Mutational series for a minibinder against an NAD(P)-binding domain-containing protein

The target is an NAD(P)-binding domain-containing protein from Aspergillaceae.

Target sequence: MRVLLTGGTGKTSVRLARFLQNENIPFLLASRRGLAAAPSGMPAVKFDWLDQSTWKEPFQHRFAGGGTISAIYLMEPLVAEPWKPMNEFIDYARKEHGVGRFVLVAGSSAEPSQPGMGMVWQHFLDTGVDYCVLRPSWFMGKCT

Starting binder sequence: DILESPLARRVLAKIILKQLTKGKNRPVIEIPFNPEGVKVKVRIFVGDDLVAKIVVSEEEEEE

Folding the sequences together gives this model.
């Protein structure tokens, strides 16, 4: 199993990468700056949600021991209408590279077909791909 | 930022790891916040059905 982590070099992605390292699961961090923005010792590739020419980069990476990306972690990027490039990338990854599993972190109020990550969730439902949607509910800084 | 707590980030990352390596699953996963920070229980649902519980604490993760 080989894992692509989208979400840039944010703290959640880096923490997940450390757990993957500890489990000896090969992975790549995907970020606009690629390896230059990655913590020391973590593999990364240049990836931009708004530049489709970068979408092939994770799949051209040569993992030690071989293999290809089979699962992708997704987090909402800070771009306009983020579900649009995300759904296109999901289709690209599925159809061109055989990616079979996606894990999405969505907002706690996300629901299928609603604007935002609900549109990505609805796309998972429509395509029948293997997925999980996480809705964290521990955001104490949200209006109380 | 919603994920600024180190404990919350660690819990979320462990759940993501488990879901990346787990078989087919389409649950809505509600991750309850424990403000006391001693133990975090995560309940995983498929529809309305509870299908798994994950307990994350600093003392029990060493095993």
């Amino acid at each position: 199993m080989r894992v692509l982590l989208t979400g840039g070099t944010g703290k959640t992605s880096v923490r997940l990468a450390r757990f993957l390292q500890n489990e000896n699961i090969p992975f790549l961090l995907a970020s606009r700056r690629g390896l230059a923005a990655a913590p020391s010792g973590m593999p990364a590739v240049k990836f931009d949600w708004l530049d489709q020419s970068t979408w092939k980069e994770p799949f051209q990476h040569r993992f030690a021991g071989g293999g290809t990306i089979s699962a992708i972690y997704l987090m909402e990027p800070l771009v306009a209408e983020p579900w649009k490039p995300m759904n296109e990338f999901i289709d690209y990854a599925r159809k061109e590279h055989g990616v079979g599993r996606f894990v999405l972190v969505a907002g706690s109020s996300a629901e299928p077909s609603q604007p935002g990550m609900g549109m990505v969730w609805q796309h998972f439902l429509d395509t029948g791909v293997d997925y999980c949607v996480l809705r964290p509910s521990w955001f104490m800084g949200k209006c109380t | 930022d919603i994920l600024e707590s180190p404990l919350a980030r660690r819990v979320l990352a462990k759940i993501i790891l488990k879901q990346l390596t787990k078989g087919k699953n389409r649950p809505v996963i509600e991750i309850p916040f424990n403000p006391e920070g001693v133990k975090v229980k995560v309940r995983i649902f498929v529809g309305d059905d509870l299908v798994a519980k994950i307990v994350v604490s600093e003392e029990e993760e060493e095993e």

All structures and binding effects described here are computed predictions, and none has been measured.

The first design introduces Leu12Asn/Leu20Arg into the first helix of the starting binder, which has no reliable placement on the target and thus no assignable contacts. It comes out behind in the prediction. The variant cannot be placed either, so contacts do not explain the loss.

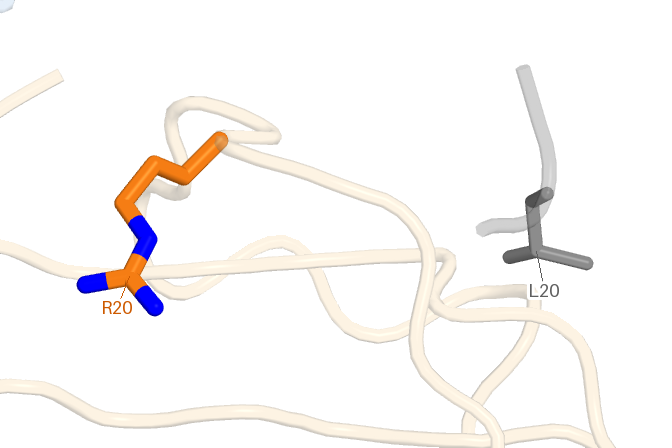
Leu20Arg is shown with the old side chain gray and the new one orange; target residues, blue in close-ups, are too distant to be drawn. The close-ups each come from a single predicted structure, whose polar contacts are dashed; only those that persist from model to model count as bonds in the text.

Gln19Glu/Asn25Glu changes a helix residue and a loop residue of the same unplaced binder. The prediction leaves it about level with the start. Glu19 nevertheless forms a salt bridge and a backbone hydrogen bond with target Arg101 and rests against target Val103 and Cys132. Glu25 finds no lasting partner.

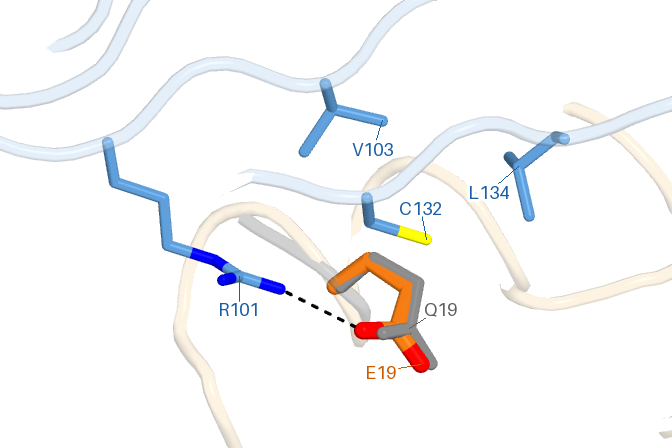
Gln19Glu is shown with target Arg101, Val103, Cys132 and Leu134.

Leu12His/Gln19Glu/Asn34Asp alters the helix and first strand, again with no earlier contacts to compare. This design comes out far ahead in the prediction and becomes the parent sequence, on which further mutations are made. His12 lies against target Leu134, Glu19 pairs with target Arg101 and touches Cys132, and Asp34 has no consistent contact. The salt bridge plausibly helps position the helix, but it also formed in the preceding design without a gain, so credit belongs to the combination.

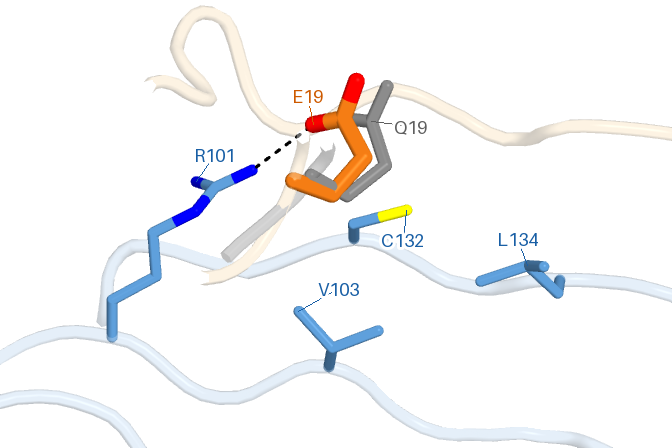
Gln19Glu appears beside target Arg101, Val103, Cys132 and Leu134.

In Arg9Lys/Ile31Glu, the outgoing helix arginine touches target Lys11, and the strand isoleucine shares a backbone hydrogen bond with target Ser137. The design falls far behind the parent sequence in the prediction, and its placement becomes uncertain. Glutamate favors a strand less than isoleucine does and may disturb the backbone pairing, although the two mutations are not separated.

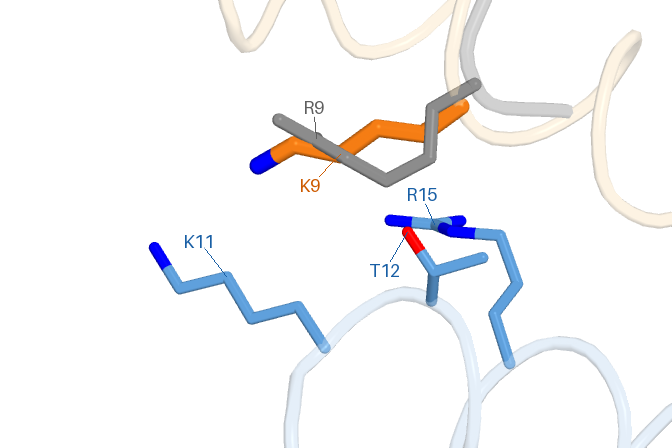
Arg9Lys is shown with target Lys11, Thr12 and Arg15.

Leu20Phe/Pro32Ile replaces a helix leucine seated among target Val3, Leu16, Ala71, Ile72, Tyr73 and Val103, and a strand proline that grazes target Ser137. The prediction puts it far behind. No dependable complex emerges, possibly because a rigid aromatic ring is too bulky for the largely hydrophobic pocket that holds leucine.

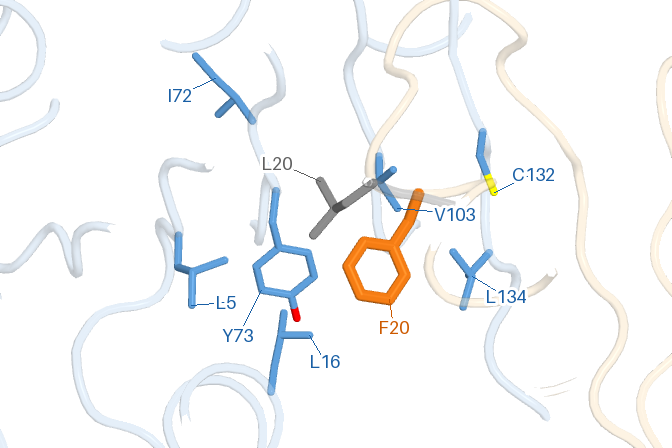
Leu20Phe is overlaid on the parent complex, with target residues including Leu16, Ile72, Tyr73 and Val103.

Arg9Trp/Glu19Trp exchanges the arginine beside target Lys11 and the glutamate that engages target Arg101 and Cys132. It comes out far behind, without a trustworthy binding geometry. Tryptophan at position 19 cannot form the salt bridge, and either large ring might crowd the interface.

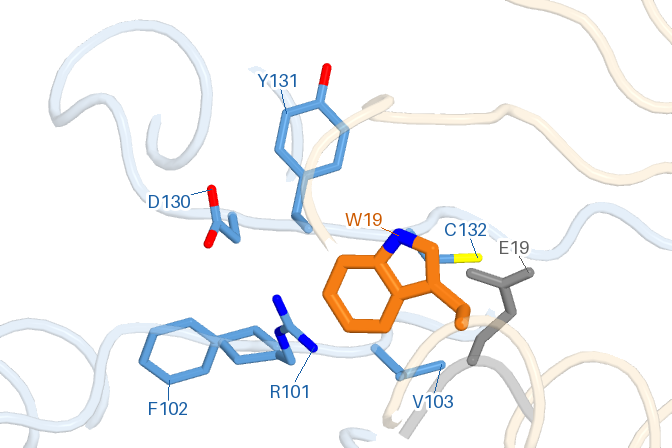
Glu19Trp is shown with target residues including Arg101, Val103 and Cys132.

Ala13Asp/Glu19Leu changes the same glutamate along with a helix alanine that faces target Arg15, Leu16 and Phe19. This pair trails far behind in the prediction, and the binder has no settled position. Leucine cannot pair with target Arg101, while aspartate would bring a charge against two hydrophobic residues; either could be responsible.

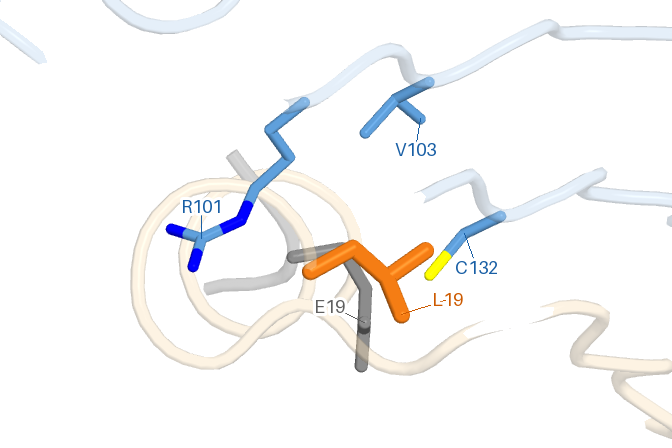
Glu19Leu is shown with target Arg101, Val103 and Cys132.

Glu19Ala/Glu30Ile replaces two salt-bridging residues, one linking the helix to target Arg101 and the other linking the strand to target Arg135. The predicted result is far behind the parent sequence, with no reliable placement. Because alanine is small, lost charge pairing is a likelier explanation than crowding at position 19.

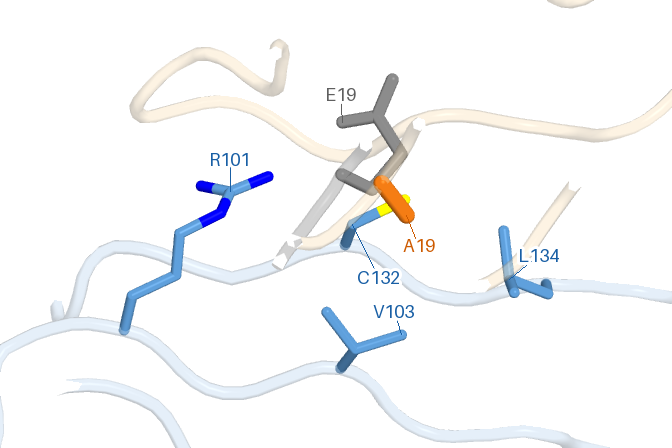
Glu19Ala is shown with target Arg101, Val103, Cys132 and Leu134.

Glu30Asp/Pro32Ile shortens the acid paired with target Arg135 and replaces the proline near target Ser137. The design comes out ahead in the prediction and is adopted as the parent sequence. Asp30 keeps the salt bridge and also nestles against target Arg135, Ile32 reaches target Phe139, and binder His12 shifts from target Leu134 to Pro136. Isoleucine offers hydrophobic surface and suits a strand better than proline, which may contribute. Its acceptance here suggests that Leu20Phe drove the earlier loss with Pro32Ile.

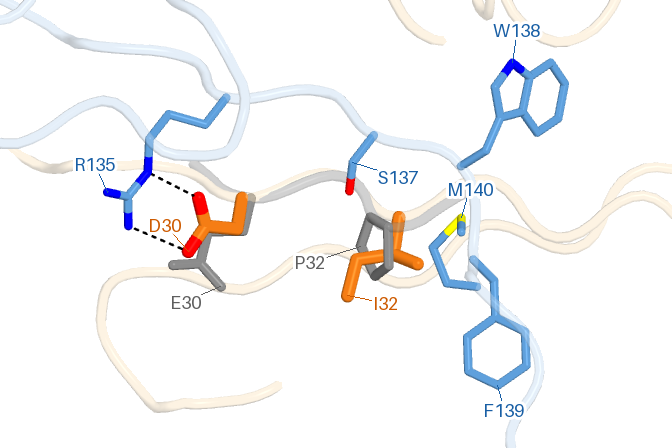
Glu30Asp/Pro32Ile is shown with target Arg135, Ser137, Trp138, Phe139 and Met140.

Leu17Val/Ile29Glu alters a helix leucine touching target Leu16, Phe19 and Leu20, and a strand isoleucine that meets target Cys132 and pairs with the backbone of target Val133 and Arg135. It lands far behind in the prediction. Val17 no longer reaches target Leu16, whereas Glu29 keeps the backbone bonds and lies against target Cys132 and Leu134. A carboxylate on this nonpolar surface is probably costly, and thinner helix packing may add to the penalty.

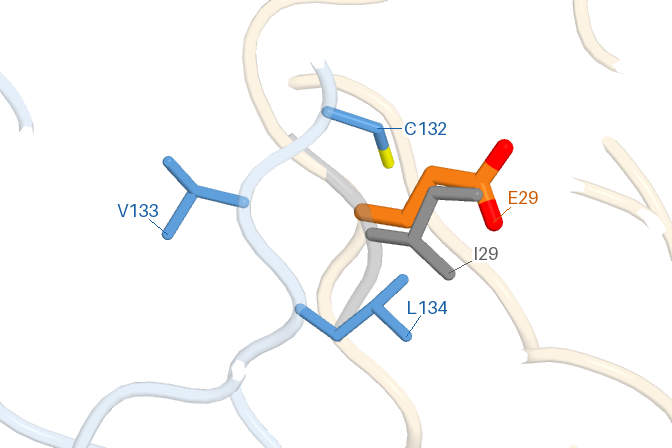
Ile29Glu is shown with target Cys132, Val133 and Leu134.

Arg9Tyr/Ile16Leu/Leu17Met changes three helix residues. In the parent sequence, Arg9 touches target Thr12, Arg15 and the like-charged Lys11, Ile16 touches target Leu16, Tyr73 and Leu134, and Leu17 sits as just described. The prediction is essentially unchanged, so the parent sequence stays. Tyr9 meets target Arg15 and Phe19 and hydrogen bonds to the backbone of target Leu16. Binder Leu16 contacts target Tyr73 and Val103, and Met17 contacts target Leu20, Glu23 and Ile25. Contacts lost elsewhere on the helix may offset any relief of charge repulsion.

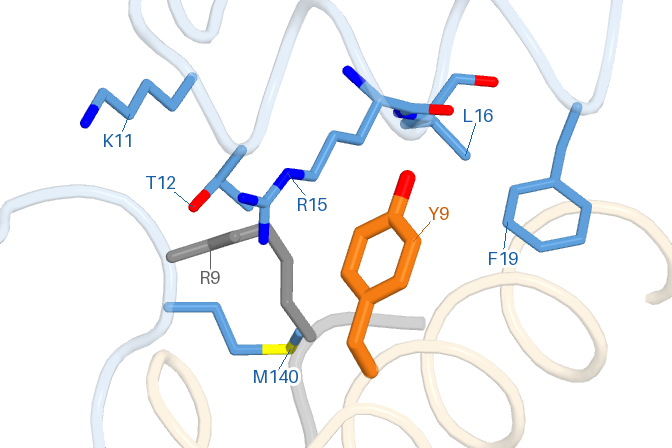
Arg9Tyr is shown with target residues including Lys11, Arg15, Leu16 and Phe19.

Ser5Phe/Asp30Gln replaces a loop serine resting on target Trp138 and the aspartate paired with target Arg135. The design finishes about even in the prediction and is not retained. Phe5 still meets target Trp138, while Gln30 only brushes target Arg135. This salt bridge therefore seems dispensable, unless the phenylalanine compensates for it.

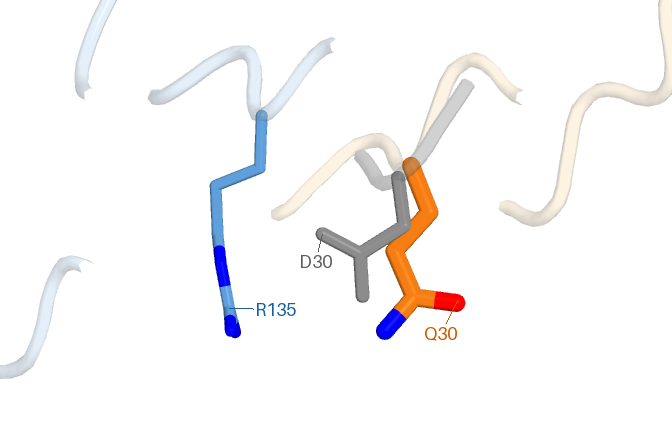
Asp30Gln is shown with target Arg135.

Leu20Met/Asp30Lys changes the pocket leucine and that same aspartate. In the prediction it comes out far behind. Met20 keeps the pocket contacts except target Leu16, and Lys30 makes only glancing contact with target Arg135. Replacing attraction with repulsion at position 30 is a plausible cause, though flexible methionine may also fit the pocket less well.

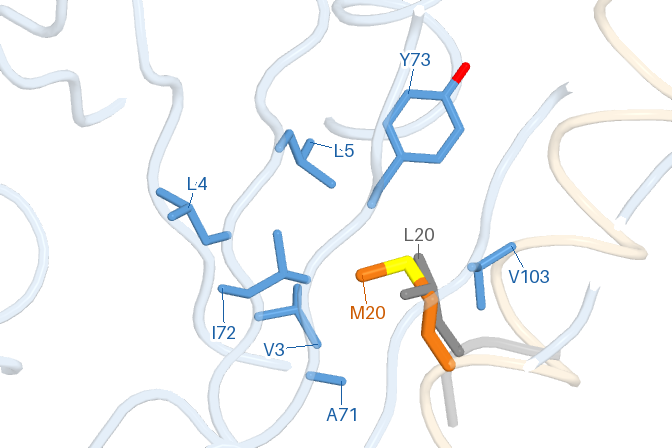
Leu20Met is shown with target residues including Val3, Ala71, Ile72, Tyr73 and Val103.

Arg9Lys/Glu19Asp preserves both charges, replacing the arginine against target Lys11, Thr12 and Arg15 and the glutamate against target Arg101, Val103 and Cys132. The prediction places it far behind. Lys9 scarcely reaches the target, and Asp19 retains the salt bridge but loses the backbone hydrogen bond and the packing. Binder Leu20 also loses part of its pocket. Charge alone appears insufficient at position 19, where the reach of glutamate may help seat the helix, but Lys9 could share the blame.

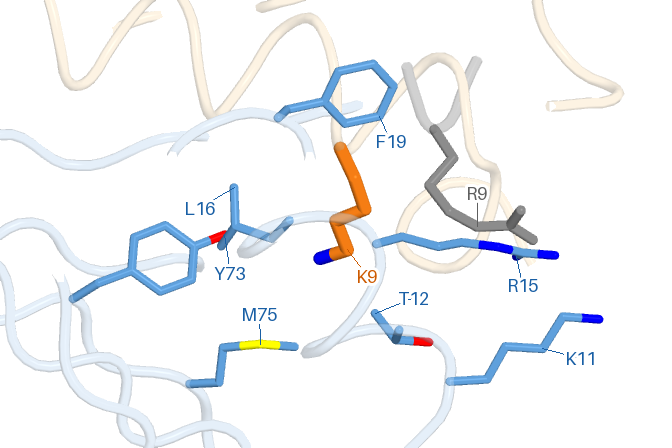
Arg9Lys is shown with target residues including Lys11, Thr12 and Arg15.

Ala13Leu/Pro27Ala/Phe33Tyr spans helix, loop and strand. Ala13 faces target Arg15, Leu16 and Phe19; Pro27 touches target Cys132 and bonds to the backbone of Val133; Phe33 lies on target Pro136 and Trp138 and pairs with the backbone of Ser137 and Phe139. The design roughly ties with the parent sequence in the prediction and is set aside. Leu13 and Tyr33 keep the same partners, and Ala27 trades its packing for another backbone bond, to target Tyr131. These sites seem to have some latitude.

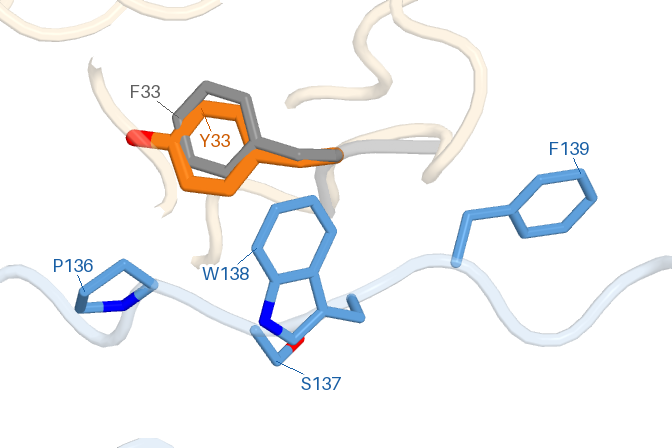
Phe33Tyr is shown with target Pro136, Ser137, Trp138 and Phe139.

Leu3Met/Asp30Pro/Arg43Phe changes the partner of target Arg135 and two peripheral residues, loop Leu3 skimming target Thr12 and second-strand Arg43 skimming target Phe139. It drops far behind in the prediction and cannot be positioned reliably. Proline is the likeliest cause, since it lacks an amide hydrogen and could distort the strand that pairs with the target.

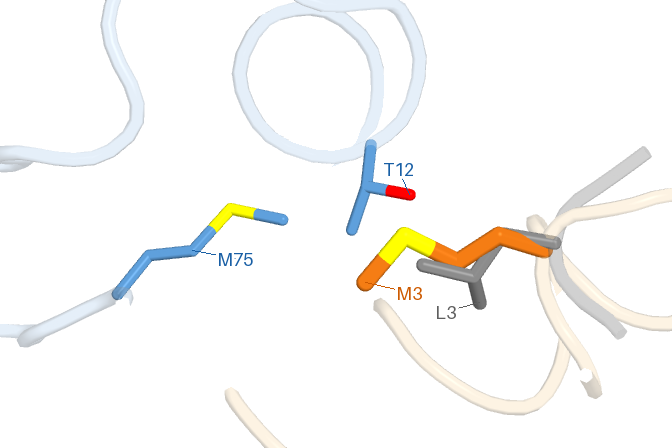
Leu3Met is shown with target Thr12 and Met75.

Asn25Glu/Arg26Pro alters the loop between helix and strand, where Asn25 makes a backbone hydrogen bond to target Arg101, and Arg26 touches target Tyr131 and bonds to the backbone of target Gly128. The design moves ahead in the prediction and becomes the parent sequence. Glu25 has no persistent contact, and Pro26 only grazes target Tyr131 and Cys132. Nearby, however, binder Lys22 and Lys24 gain backbone hydrogen bonds to target Arg101 and Asp130, respectively, and Pro27 shifts from target Cys132 to Tyr131. Proline may stiffen the loop in a useful shape, although neither mutation is tested alone.

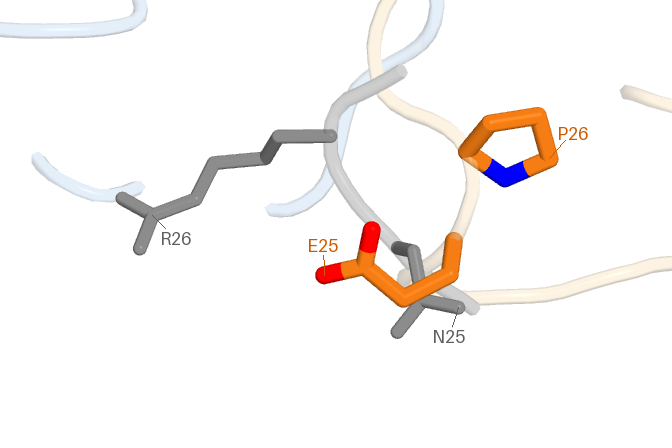
Asn25Glu/Arg26Pro is shown with the old binder overlaid on the new pose and no target residue near enough to draw.

Pro27Ala/Ile29Val/Lys41Ile replaces the proline on target Tyr131, the isoleucine on target Cys132 and Leu134, and a second-strand lysine with no regular partner. It comes out behind in the prediction. Backbone pairing persists, Val29 keeps the same neighbors, and Ile41 reaches target Phe139. The smaller side chains at 27 and 29 may pack less fully, and binder Ser5 and Arg9 also lose contacts, but no single cause is evident.

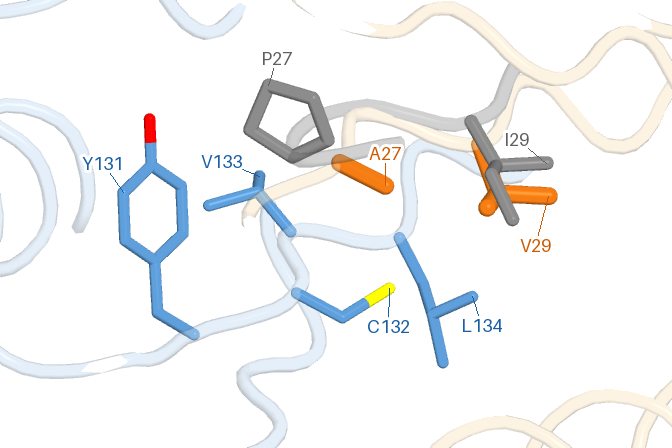
Pro27Ala/Ile29Val is shown with target Tyr131, Cys132, Val133 and Leu134.

The best design overall carries Leu12His/Gln19Glu/Asn25Glu/Arg26Pro/Glu30Asp/Pro32Ile/Asn34Asp. It comes out far ahead of the start in the prediction, with a confidently modelled interface.

Final binder sequence: DILESPLARRVHAKIILKELTKGKEPPVIDIIFDPEGVKVKVRIFVGDDLVAKIVVSEEEEEE

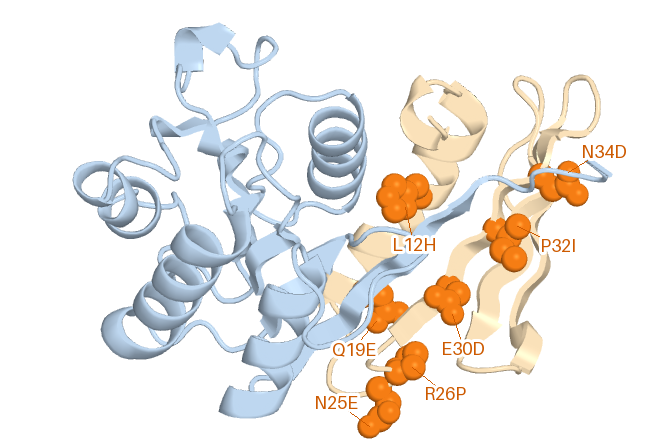
The final complex is shown with the target pale blue, the binder pale orange and side chains that differ from the start as orange spheres.

For this target, the predictions favor a helix that covers a hydrophobic surface, joined to a strand that pairs with the target backbone from Val133 to Phe139. On the helix, they favor nonpolar residues at 13, 16 and 17 around target Leu16 and Phe19, leucine at 20 in the pocket by target Val3, Tyr73 and Val103, and glutamate at 19 against target Arg101. Histidine at 12 and a Glu25–Pro26 loop accompany gains, though only in combination. On the strand, they favor isoleucine at 29 and 32, aspartate at 30 facing target Arg135, with glutamine tolerated, and an aromatic residue at 33 on target Pro136 and Trp138. Since every design combines mutations, the cautions are inferences: avoid replacing Glu19 or Leu20, shortening Arg9 to lysine, placing acids at 13, 29 or 31, and putting lysine or proline at 30.